Binding the strands of an enoyl reductase with a minibinder

The surface this binder covered was built around two stretches of β-strand, with loops at their ends and a helix to one side. Surfaces like this offer both backbone groups for hydrogen bonding and side chains to pack against. The target was an enoyl-[acyl-carrier-protein] reductase from the plant group Euphyllophyta, and the binder was an 80-residue miniprotein. All structures and binding outcomes here were predicted by computer, and none was measured.

Target sequence: MSSAFRGVYPVRPPVPAVEGYEGVGEIYALGSSVRKLSVGDRVIPSPPTFGTWQTYIVKEEGLWHKVDKDVPLEYAATVTVNPLTALRMLEDFVKLKEGDAIVQNGATSLVGQCIIQLARIRGIRSINIIREGRLTQLGADAVFTEKQLEVKNVKELLAGVPELALGFNCVGGNTASLVLKFLRQGGTMVTYGGMAKKPVTVSTSSFIFKDLALRGFWLQKWMSSERAKECREMIDYLLGLVRDGKFRYEYVFLLSADMSKHTT

Starting binder sequence: MEVREHIVPVITPERDEEGRVVLRVERETVPLREDEKMVAILYPVRGKYLFRLGLTPEELRDLYRRYPRLLRELIRRFRR

Modelled complex:
């Protein structure tokens, strides 16, 4: 008998007991030896290694990080995933300097929005590939749709732009190939998602003559208990940018009208 | 080492044998050790955050039908 609980039961996805590593809360009660926090303080999991989908959670002092109440609740609740992913990918793979450029696909995503703004703060230009539509004005230096790139000469698009050593992929398929076309010889593409559910494919000649590096990034693997101090410093930095009006990202708010109509 | 006990309404989402989301609602005696913190989790109700609990819109509507008072209280607590 195979493991029936791994998708053999066709109408039911896997269900962990407590899910969600994102969250925000308020201190309700403190143990007698807790010294640096007060009831009512706003806290988030750090590192976010435990489930937060429960109304009251008891954890040891070291697993909570106090955050400023002046930051909007939605940012405190979400800063530990998409913004941290963007920040780590900008810093951990290629040493970039002011004036450099990056390229990314999926640029309308939350991670993509974070990349644009964090790059601009660092003086790094961004080339952004989107499926269709428009990109919110967050400091992008260039925005192209996939369709536009079918007819444009990439070398002409790069005139006056310094070498592109780093690119980001969250889609896969053809648009991953578009990211690779922008990269210089020896360039690195970091993949952190696969929204198209298609493999990344590299042409043989492009691979040989560009000597490309293809790397993965998995935030949960990067985040570990021994990195808790580093994570907290990044969180405070990012939430500080939010508080100062220098960093924002759009998220889709869905509040079903059916929820507001239900009565008992 | 001292342990203080707190009686709080613990609400935990679970999935039953059919994969349907149910809310286990208990007033639990929760021990709090001297080096621990008890945190009341806040649920922002603006936009997609509620859905980031891994619920589909259909699952959320079903929860609203089955737990109307609880969900109304949560929404009242965190206004749009």
């Amino acid at each position: 008998m195979s493991s029936a609980f791994r998708g053999v039961y066709p109408v039911r996805p896997p269900v962990p007991a407590v899910e969600g590593y994102e969250g925000v809360g308020e201190i309700y009660a403190l143990g007698s030896s807790v010294r640096k926090l007060s009831v009512g303080d706003r806290v988030i999991p750090s590192p976010p290694t435990f489930g937060t989908w429960q109304t009251y959670i008891v954890k040891e002092e070291g697993l909570w990080h106090k955050v400023d109440k002046d930051v909007p609740l939605e940012y405190a609740a979400t800063v530990t995933v998409n913004p941290l992913t963007a920040l780590r990918m900008l810093e951990d793979f290629v040493k970039l300097k002011e004036g450099d450029a990056i390229v990314q696909n999926g640029a309308t995503s939350l991670v993509g929005q974070c990349i644009i703004q964090l790059a601009r703060i660092r003086g790094i230009r961004s080339i952004n590939i989107i499926r269709e539509g428009r990109l919110t004005q967050l400091g992008a230096d260039a925005v192209f749709t996939e369709k536009q790139l079918e007819v444009k000469n990439v070398k002409e698009l790069l005139a006056g732009v310094p070498e592109l050593a780093l690119g980001f992929n969250c889609v896969g398929g053809n648009t991953a190939s578009l990211v690779l076309k922008f990269l210089r010889q020896g360039g690195t593409m970091v993949t952190y998602g696969g929204m198209a559910k298609k493999p990344v494919t590299v042409s043989t000649s492009s691979f040989i003559f560009k000597d490309l590096a293809l790397r993965g990034f998995w935030l949960q693997k990067w985040m570990s208990s021994e990195r808790a101090k580093e994570c907290r410093e990044m969180i405070d930095y990012l939430l500080g940018l939010v508080r100062d009006g220098k960093f924002r990202y759009e998220y889709v708010f869905l509040l079903s009208a059916d929820m507001s109509k239900h009565t008992t | 080492m001292e342990v203080r006990e707190h009686i709080v309404p613990v609400i935990t989402p679970e999935r039953d044998e059919e994969g349907r989301v149910v809310l286990r609602v208990e007033r639990e005696t929760v021990p709090l050790r001297e080096d621990e913190k008890m945190v009341a989790i806040l649920y922002p109700v603006r936009g997609k955050y509620l859905f980031r609990l891994g619920l589909t819109p259909e699952e959320l509507r079903d929860l609203y039908r089955r737990y109307p008072r609880l969900l109304r209280e949560l929404i009242r607590r965190f206004r749009r």

In the starting model, the binder's third strand, Glu36 to Tyr43, ran between the two target strands and formed backbone hydrogen bonds with both. The binder's first strand and helices added contacts around it. Each variant was made from the parent sequence, meaning the best design up to that point, and compared with it. Replacements always refer to binder positions.

The variant carrying E18A, V39A and Y49F was predicted to bind more weakly than the parent sequence. Binder Val39 had sat in the middle of the third strand, against target Gly25, Val43 and Trp64, with its backbone paired to target Ile57. Alanine can make the same backbone bonds but fills less space, so lost packing was a plausible cause. Binder Glu18, in a loop, had no lasting contact, and Tyr49, in the first helix, only grazed the target. The variant could not be placed reliably, which left its own contacts unknown.

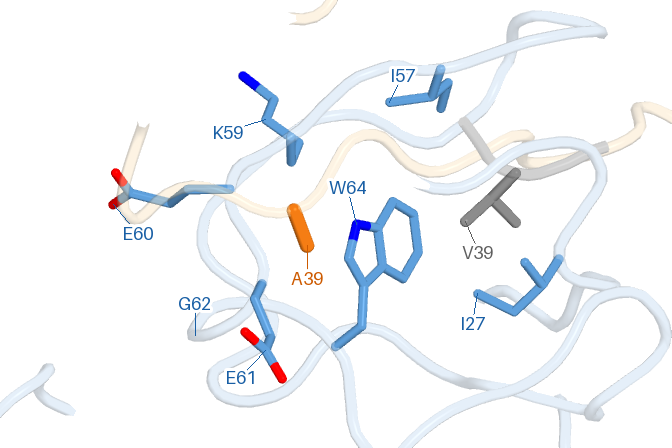
V39A laid onto the parent's pose, with the old side chain in gray, the new one in orange and target residues, including Ile27, Ile57 and Trp64, in blue. Dashes in these pictures mark polar contacts in a single prediction; the discussion ignores those that don't recur across predictions.

With G19Q and L53P, predicted binding was also weaker. Binder Gly19, in the second strand, had made no regular contact, while Leu53, in the first helix, had leaned on target Trp53. Proline lacks the backbone NH that a helix uses for hydrogen bonding, so it may have disturbed the helix as well as removing the leucine contact. There was no dependable pose to check this against.

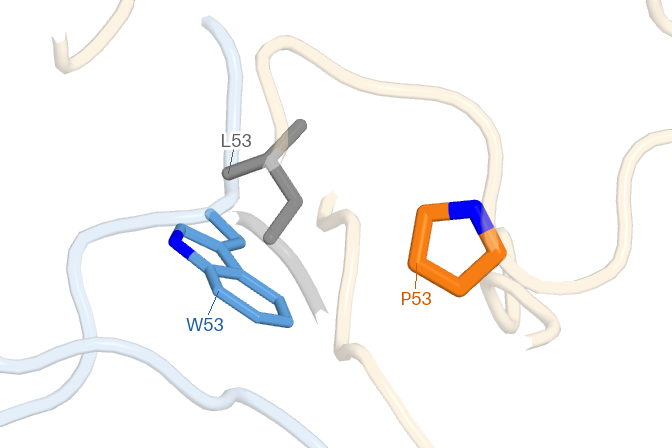
L53P laid onto the parent's pose, beside target Trp53.

R52K, L53F and G54I together gave a design expected to bind more weakly. These positions formed the end of the binder's first helix and the start of the next loop. Leu53 had rested on target Trp53, its neighbors had brushed the same ring, and Arg52 had also skimmed target Glu22. The larger phenylalanine may have fitted poorly, or isoleucine may have strained a turn that suited glycine, but the variant's placement was too uncertain to tell.

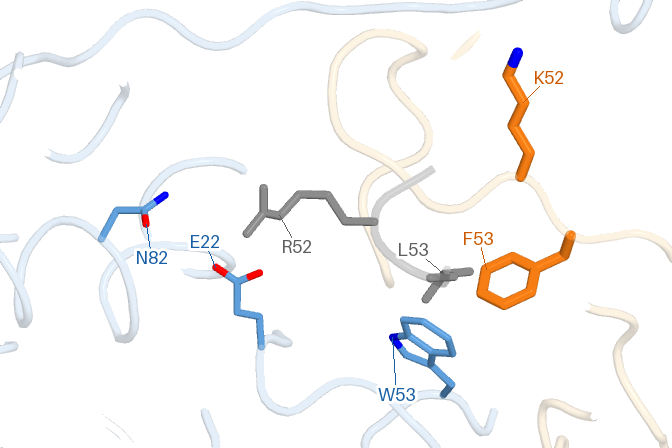
R52K and L53F overlaid on the parent's pose, with target Glu22, Trp53 and Asn82.

A variant combining H6F, V10N and F78W was computed to bind more weakly. In the binder's first strand, His6 had touched target Ala29 and Val10 had touched target Gln54, while Phe78 in the second helix had met target Leu73. Asparagine is less at home in a strand than valine, and tryptophan needs more room than phenylalanine. With no trustworthy structure, the loss could not be assigned to any one replacement.

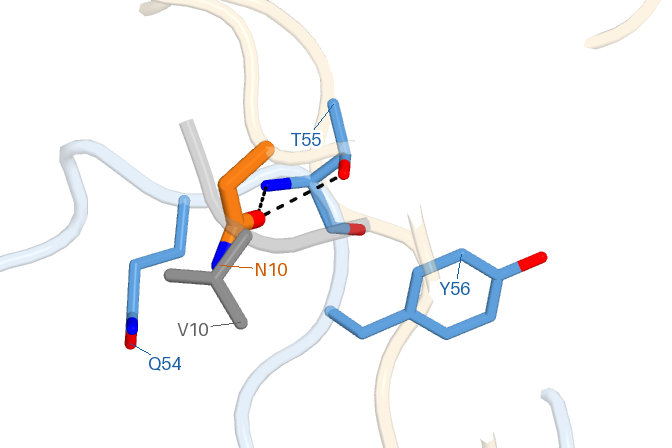
V10N with target Gln54, Thr55 and Tyr56.

Pairing M38I with Y49M weakened predicted binding. Binder Met38, in the third strand, had lain against target Tyr28, Ala29, Tyr56 and Val58, whereas Tyr49 had only light contact with target Glu22, Gly23 and Ala77. Isoleucine kept position 38 hydrophobic while changing its shape, and methionine removed the ring at 49. The model settled on no clear pose, so contacts did not explain the result.

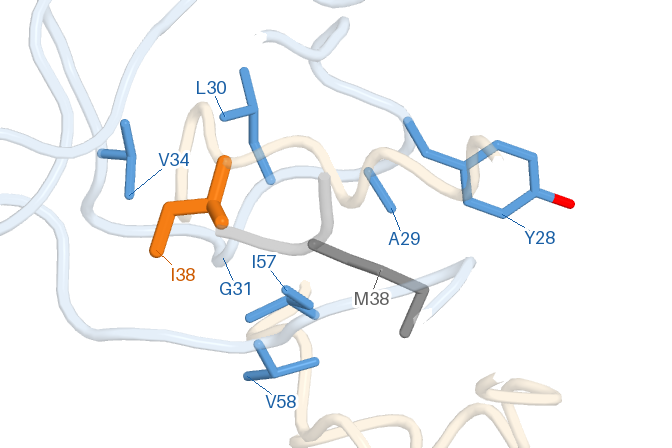
M38I laid onto the parent's pose, among target residues including Tyr28, Ala29 and Val58.

The replacements L32Q, K48H and F51I left the binder predicted to bind more weakly. Binder Leu32, in the second strand, had covered target Ala29, Leu30, Gly31 and Val58, a largely nonpolar patch that would probably suit glutamine's amide less well. In the first helix, Phe51 had contacted target Leu254, and Lys48 had no regular partner. Reduced hydrophobic contact was a reasonable guess, though the new arrangement was unresolved.

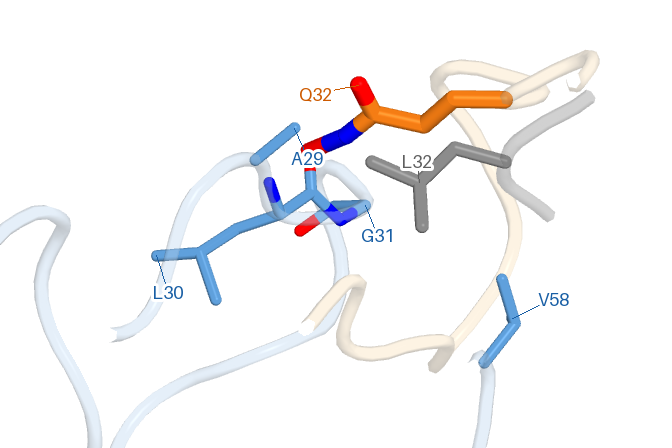
L32Q with target Ala29, Leu30, Gly31 and Val58.

For Y43K with Y64F, the prediction was weaker binding. Binder Tyr43, near the end of the third strand, had hydrogen-bonded to the backbone of target Gln54, and Tyr64, in the second helix, had rested against target Met259. Lysine put a flexible, charged chain in place of a rigid ring, while phenylalanine removed only a hydroxyl. The first was the larger chemical change, but no reliable complex showed what either did.

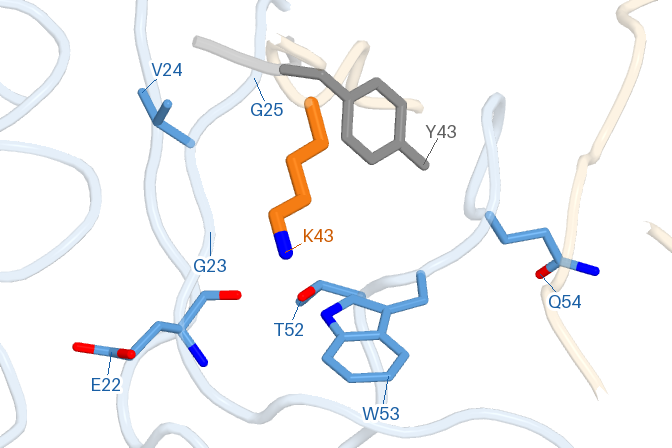
Y43K overlaid on the parent's pose, near target residues including Val24, Trp53 and Gln54.

The E36T, I41V and L53F variant was modelled as binding more weakly. In the third strand, binder Glu36 had lain along target Val58, Lys59 and Glu60, and Ile41 against target Gln54 and Ile57. Threonine and valine both suit strands, but they are shorter and may have given up packing. Phenylalanine also altered the helix position facing target Trp53. The variant's pose was uncertain, and these effects could not be separated.

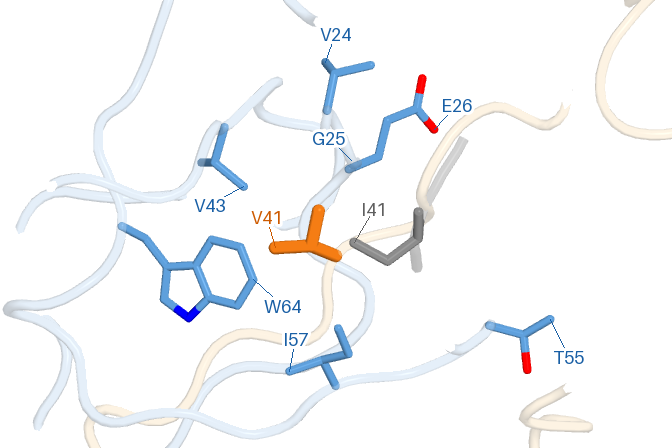
I41V laid onto the parent's pose, with target residues including Val24, Val43, Ile57 and Trp64.

After L42Y and R80Q, the design was predicted to bind more weakly. Binder Leu42 had paired its backbone with target Val24 and fitted against target Val24, Gly25, Glu26 and Leu73. Arg80, at the binder's tail, had no persistent contact. Crowding by the tyrosine ring seemed the likelier cause, although no firm pose confirmed it. The starting design remained the parent sequence.

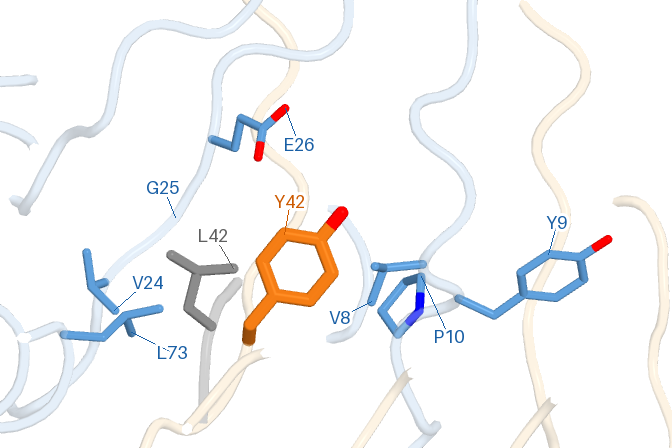
L42Y among target residues including Val24, Gly25, Glu26 and Leu73.

The variant carrying K37V and P68R was predicted to bind far more tightly. Binder Lys37, in the third strand, had hydrogen-bonded to the backbone of target Glu61, but it was a charged residue among the nonpolar target side chains Ile27, Leu30, Leu37 and Trp64. Valine gave up that bond and the contact with target Leu37. It kept the other packing and the backbone pairing with target Lys59, and added target Val34. A compact, strand-favoring hydrophobic residue probably suited this pocket better. In the second helix, Pro68 had made no stable contact, whereas Arg68 reached target Leu73, and removing proline may also have steadied the helix.

The binder shifted as well. Its Val45 gained backbone pairing with target Glu22 and its Glu2 a hydrogen bond to target Ser32, while its first strand lost some contacts with target Gln54 and Thr55, and its Asp35 came near the like charge of target Glu60. Neither replacement was tested alone, and both were carried forward in the new parent sequence.

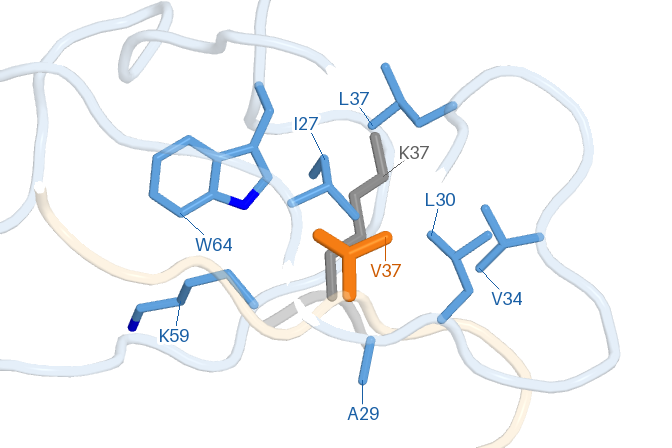
K37V with target residues including Ile27, Leu30, Val34 and Trp64.

Adding V10D, M38I and R68Y gave a variant expected to bind far more weakly. Binder Ile38 kept the same target partners as methionine. Tyr68, however, lost the contact with target Leu73, and Asp10 lost valine's faint touch on target Thr55. The pose moved, and binder Val8 left target Tyr28 and Tyr56 for Gln54. Aspartate is a poor strand former and may have unsettled the first strand, though the helix replacement could also have contributed.

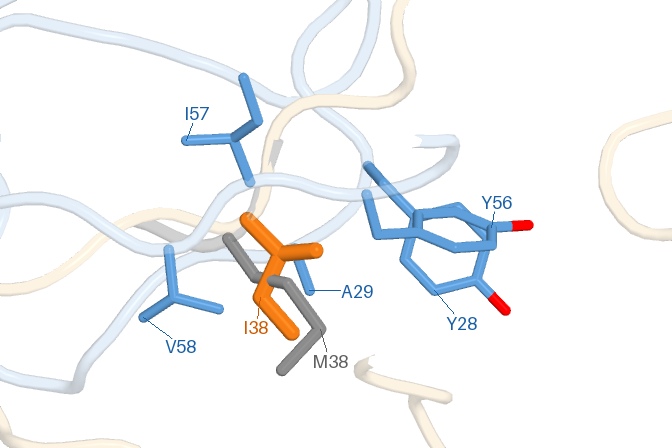
M38I with target Tyr28, Ala29, Tyr56, Ile57 and Val58.

With M38I and P44M, the binder was predicted to bind much more weakly than the parent sequence. Ile38 held its backbone bonds to target Tyr28 and Ala29 but no longer reached target Val58. At the end of the third strand, Met44 kept proline's contact with target Trp53 and added target Met259. The first strand rearranged, with binder Pro9 moving its packing from target Tyr56 to Tyr28 and binder Ile11 letting go of target Thr55. These mixed gains and losses did not readily explain so large a drop.

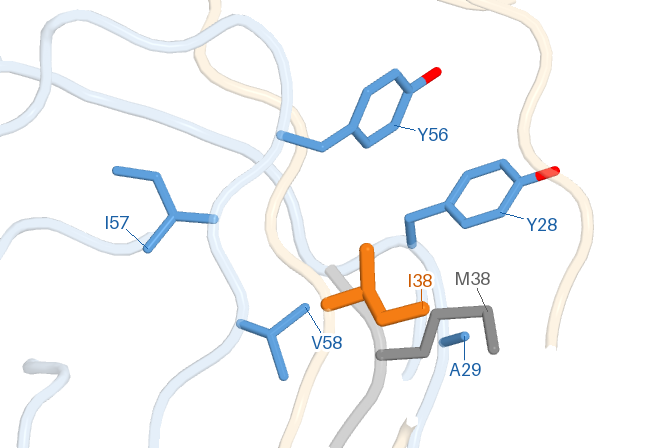
M38I beside target Tyr28 and Ala29 and the stretch from Tyr56 to Val58.

Combining V8A, E36W and A40P made predicted binding far weaker. Binder Val8 had sat against target Tyr28 and Tyr56, which alanine would reach less easily. In the third strand, Glu36 had paired with the backbone of target Gly31, and Ala40 with that of target Glu26. Tryptophan added considerable bulk near target Val58 and Lys59, and proline cannot donate a backbone hydrogen bond. Disrupted strand pairing was a plausible reading, but the model found no convincing placement.

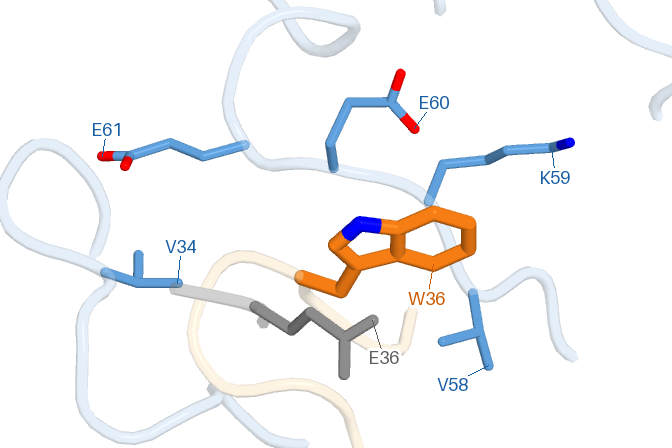
E36W with target Val34, Val58, Lys59, Glu60 and Glu61.

The L42V, Y43A and P44M variant was computed to bind far more weakly. Binder positions 42 and 43 both kept their backbone bonds to target Val24, but their packing changed. Val42 touched target Val24 and Leu73 without reaching Gly25 or Glu26, and Ala43 met target Leu73 where tyrosine had met Glu74 and Ala77. Met44 lay against target Trp53 and Gln54. As the pose shifted, binder Glu2 also lost its bond to target Ser32. Shrinking neighboring side chains may have left this end of the strand underpacked.

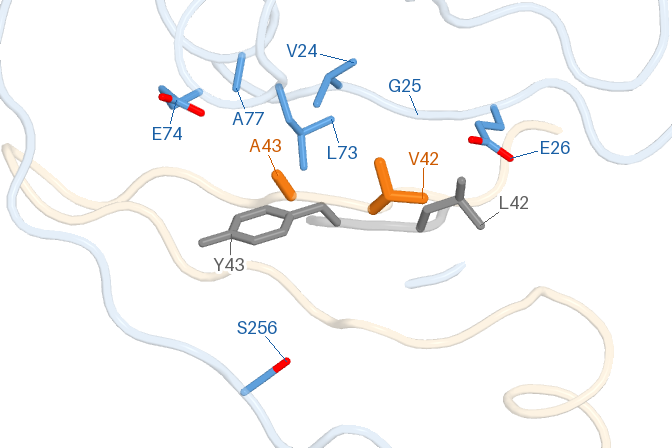
Y43A and L42V with target residues including Val24, Glu26, Leu73, Glu74 and Ala77.

A variant combining H6V, M38I and P44M was predicted to bind more tightly than the parent sequence. Binder His6 had only grazed target Ala29, whereas Val6 settled against target Tyr28. Ile38 retained all of methionine's partners, and Met44 contacted target Thr52 as well as Trp53. In the shifted pose, binder Arg4 hydrogen-bonded to the backbone of target Leu30, the backbone of binder Ile7 bonded to target Tyr28, and binder Pro9 moved onto that ring. Binder Leu32 lost target Val58, and binder Val37 lost target Glu61.

M38I and P44M without H6V had been far worse on the same parent, so the comparison isolated H6V as the decisive difference in this background. Valine probably favored the strand conformation and offered a better nonpolar partner for the tyrosine. Whether it needed the other two replacements was not tested, and all three were kept.

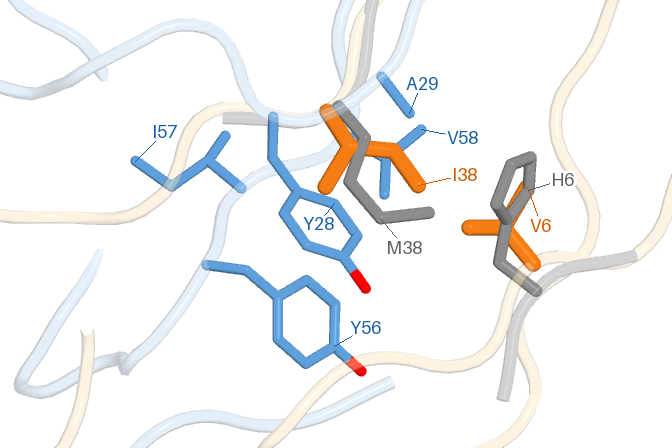
M38I and H6V with target Tyr28, Ala29, Tyr56, Ile57 and Val58.

That variant was the best overall. It differed from the start by H6V, K37V, M38I, P44M and P68R, and it was predicted to bind far more tightly, with a confidently modelled interface.

Final binder sequence: MEVREVIVPVITPERDEEGRVVLRVERETVPLREDEVIVAILYMVRGKYLFRLGLTPEELRDLYRRYRRLLRELIRRFRR

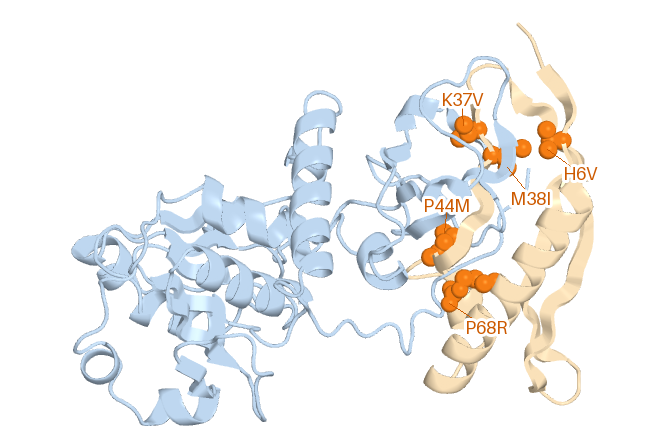
The whole final complex, with the target in pale blue, the binder in pale orange and side chains that differ from the start as orange spheres.

The predictions favored a binder whose residues 36 to 45 paired their backbone with the target and filled the spaces alongside with mostly hydrophobic side chains. That meant valine at 37 against target Ile27, Leu30 and Val34, valine at 39 against target Val43 and Trp64, and isoleucine, leucine and tyrosine at 41, 42 and 43. Methionine and isoleucine could both occupy position 38, although isoleucine there and methionine at 44 came out ahead only alongside Val6.

Around that core, the favored design had a nonpolar first-strand face, with Val6, Val8 and Val10 over target Tyr28 and Tyr56. It also kept Leu32 over target Ala29 to Gly31 and placed helix-compatible Arg68 by target Leu73. The changes to avoid were less certain, since they came in groups. Weaker predicted binding accompanied new prolines in the central strand or first helix, polar residues at 10 or 32, smaller side chains at 39 or 41 to 43, and bulky rings at 36 or 42.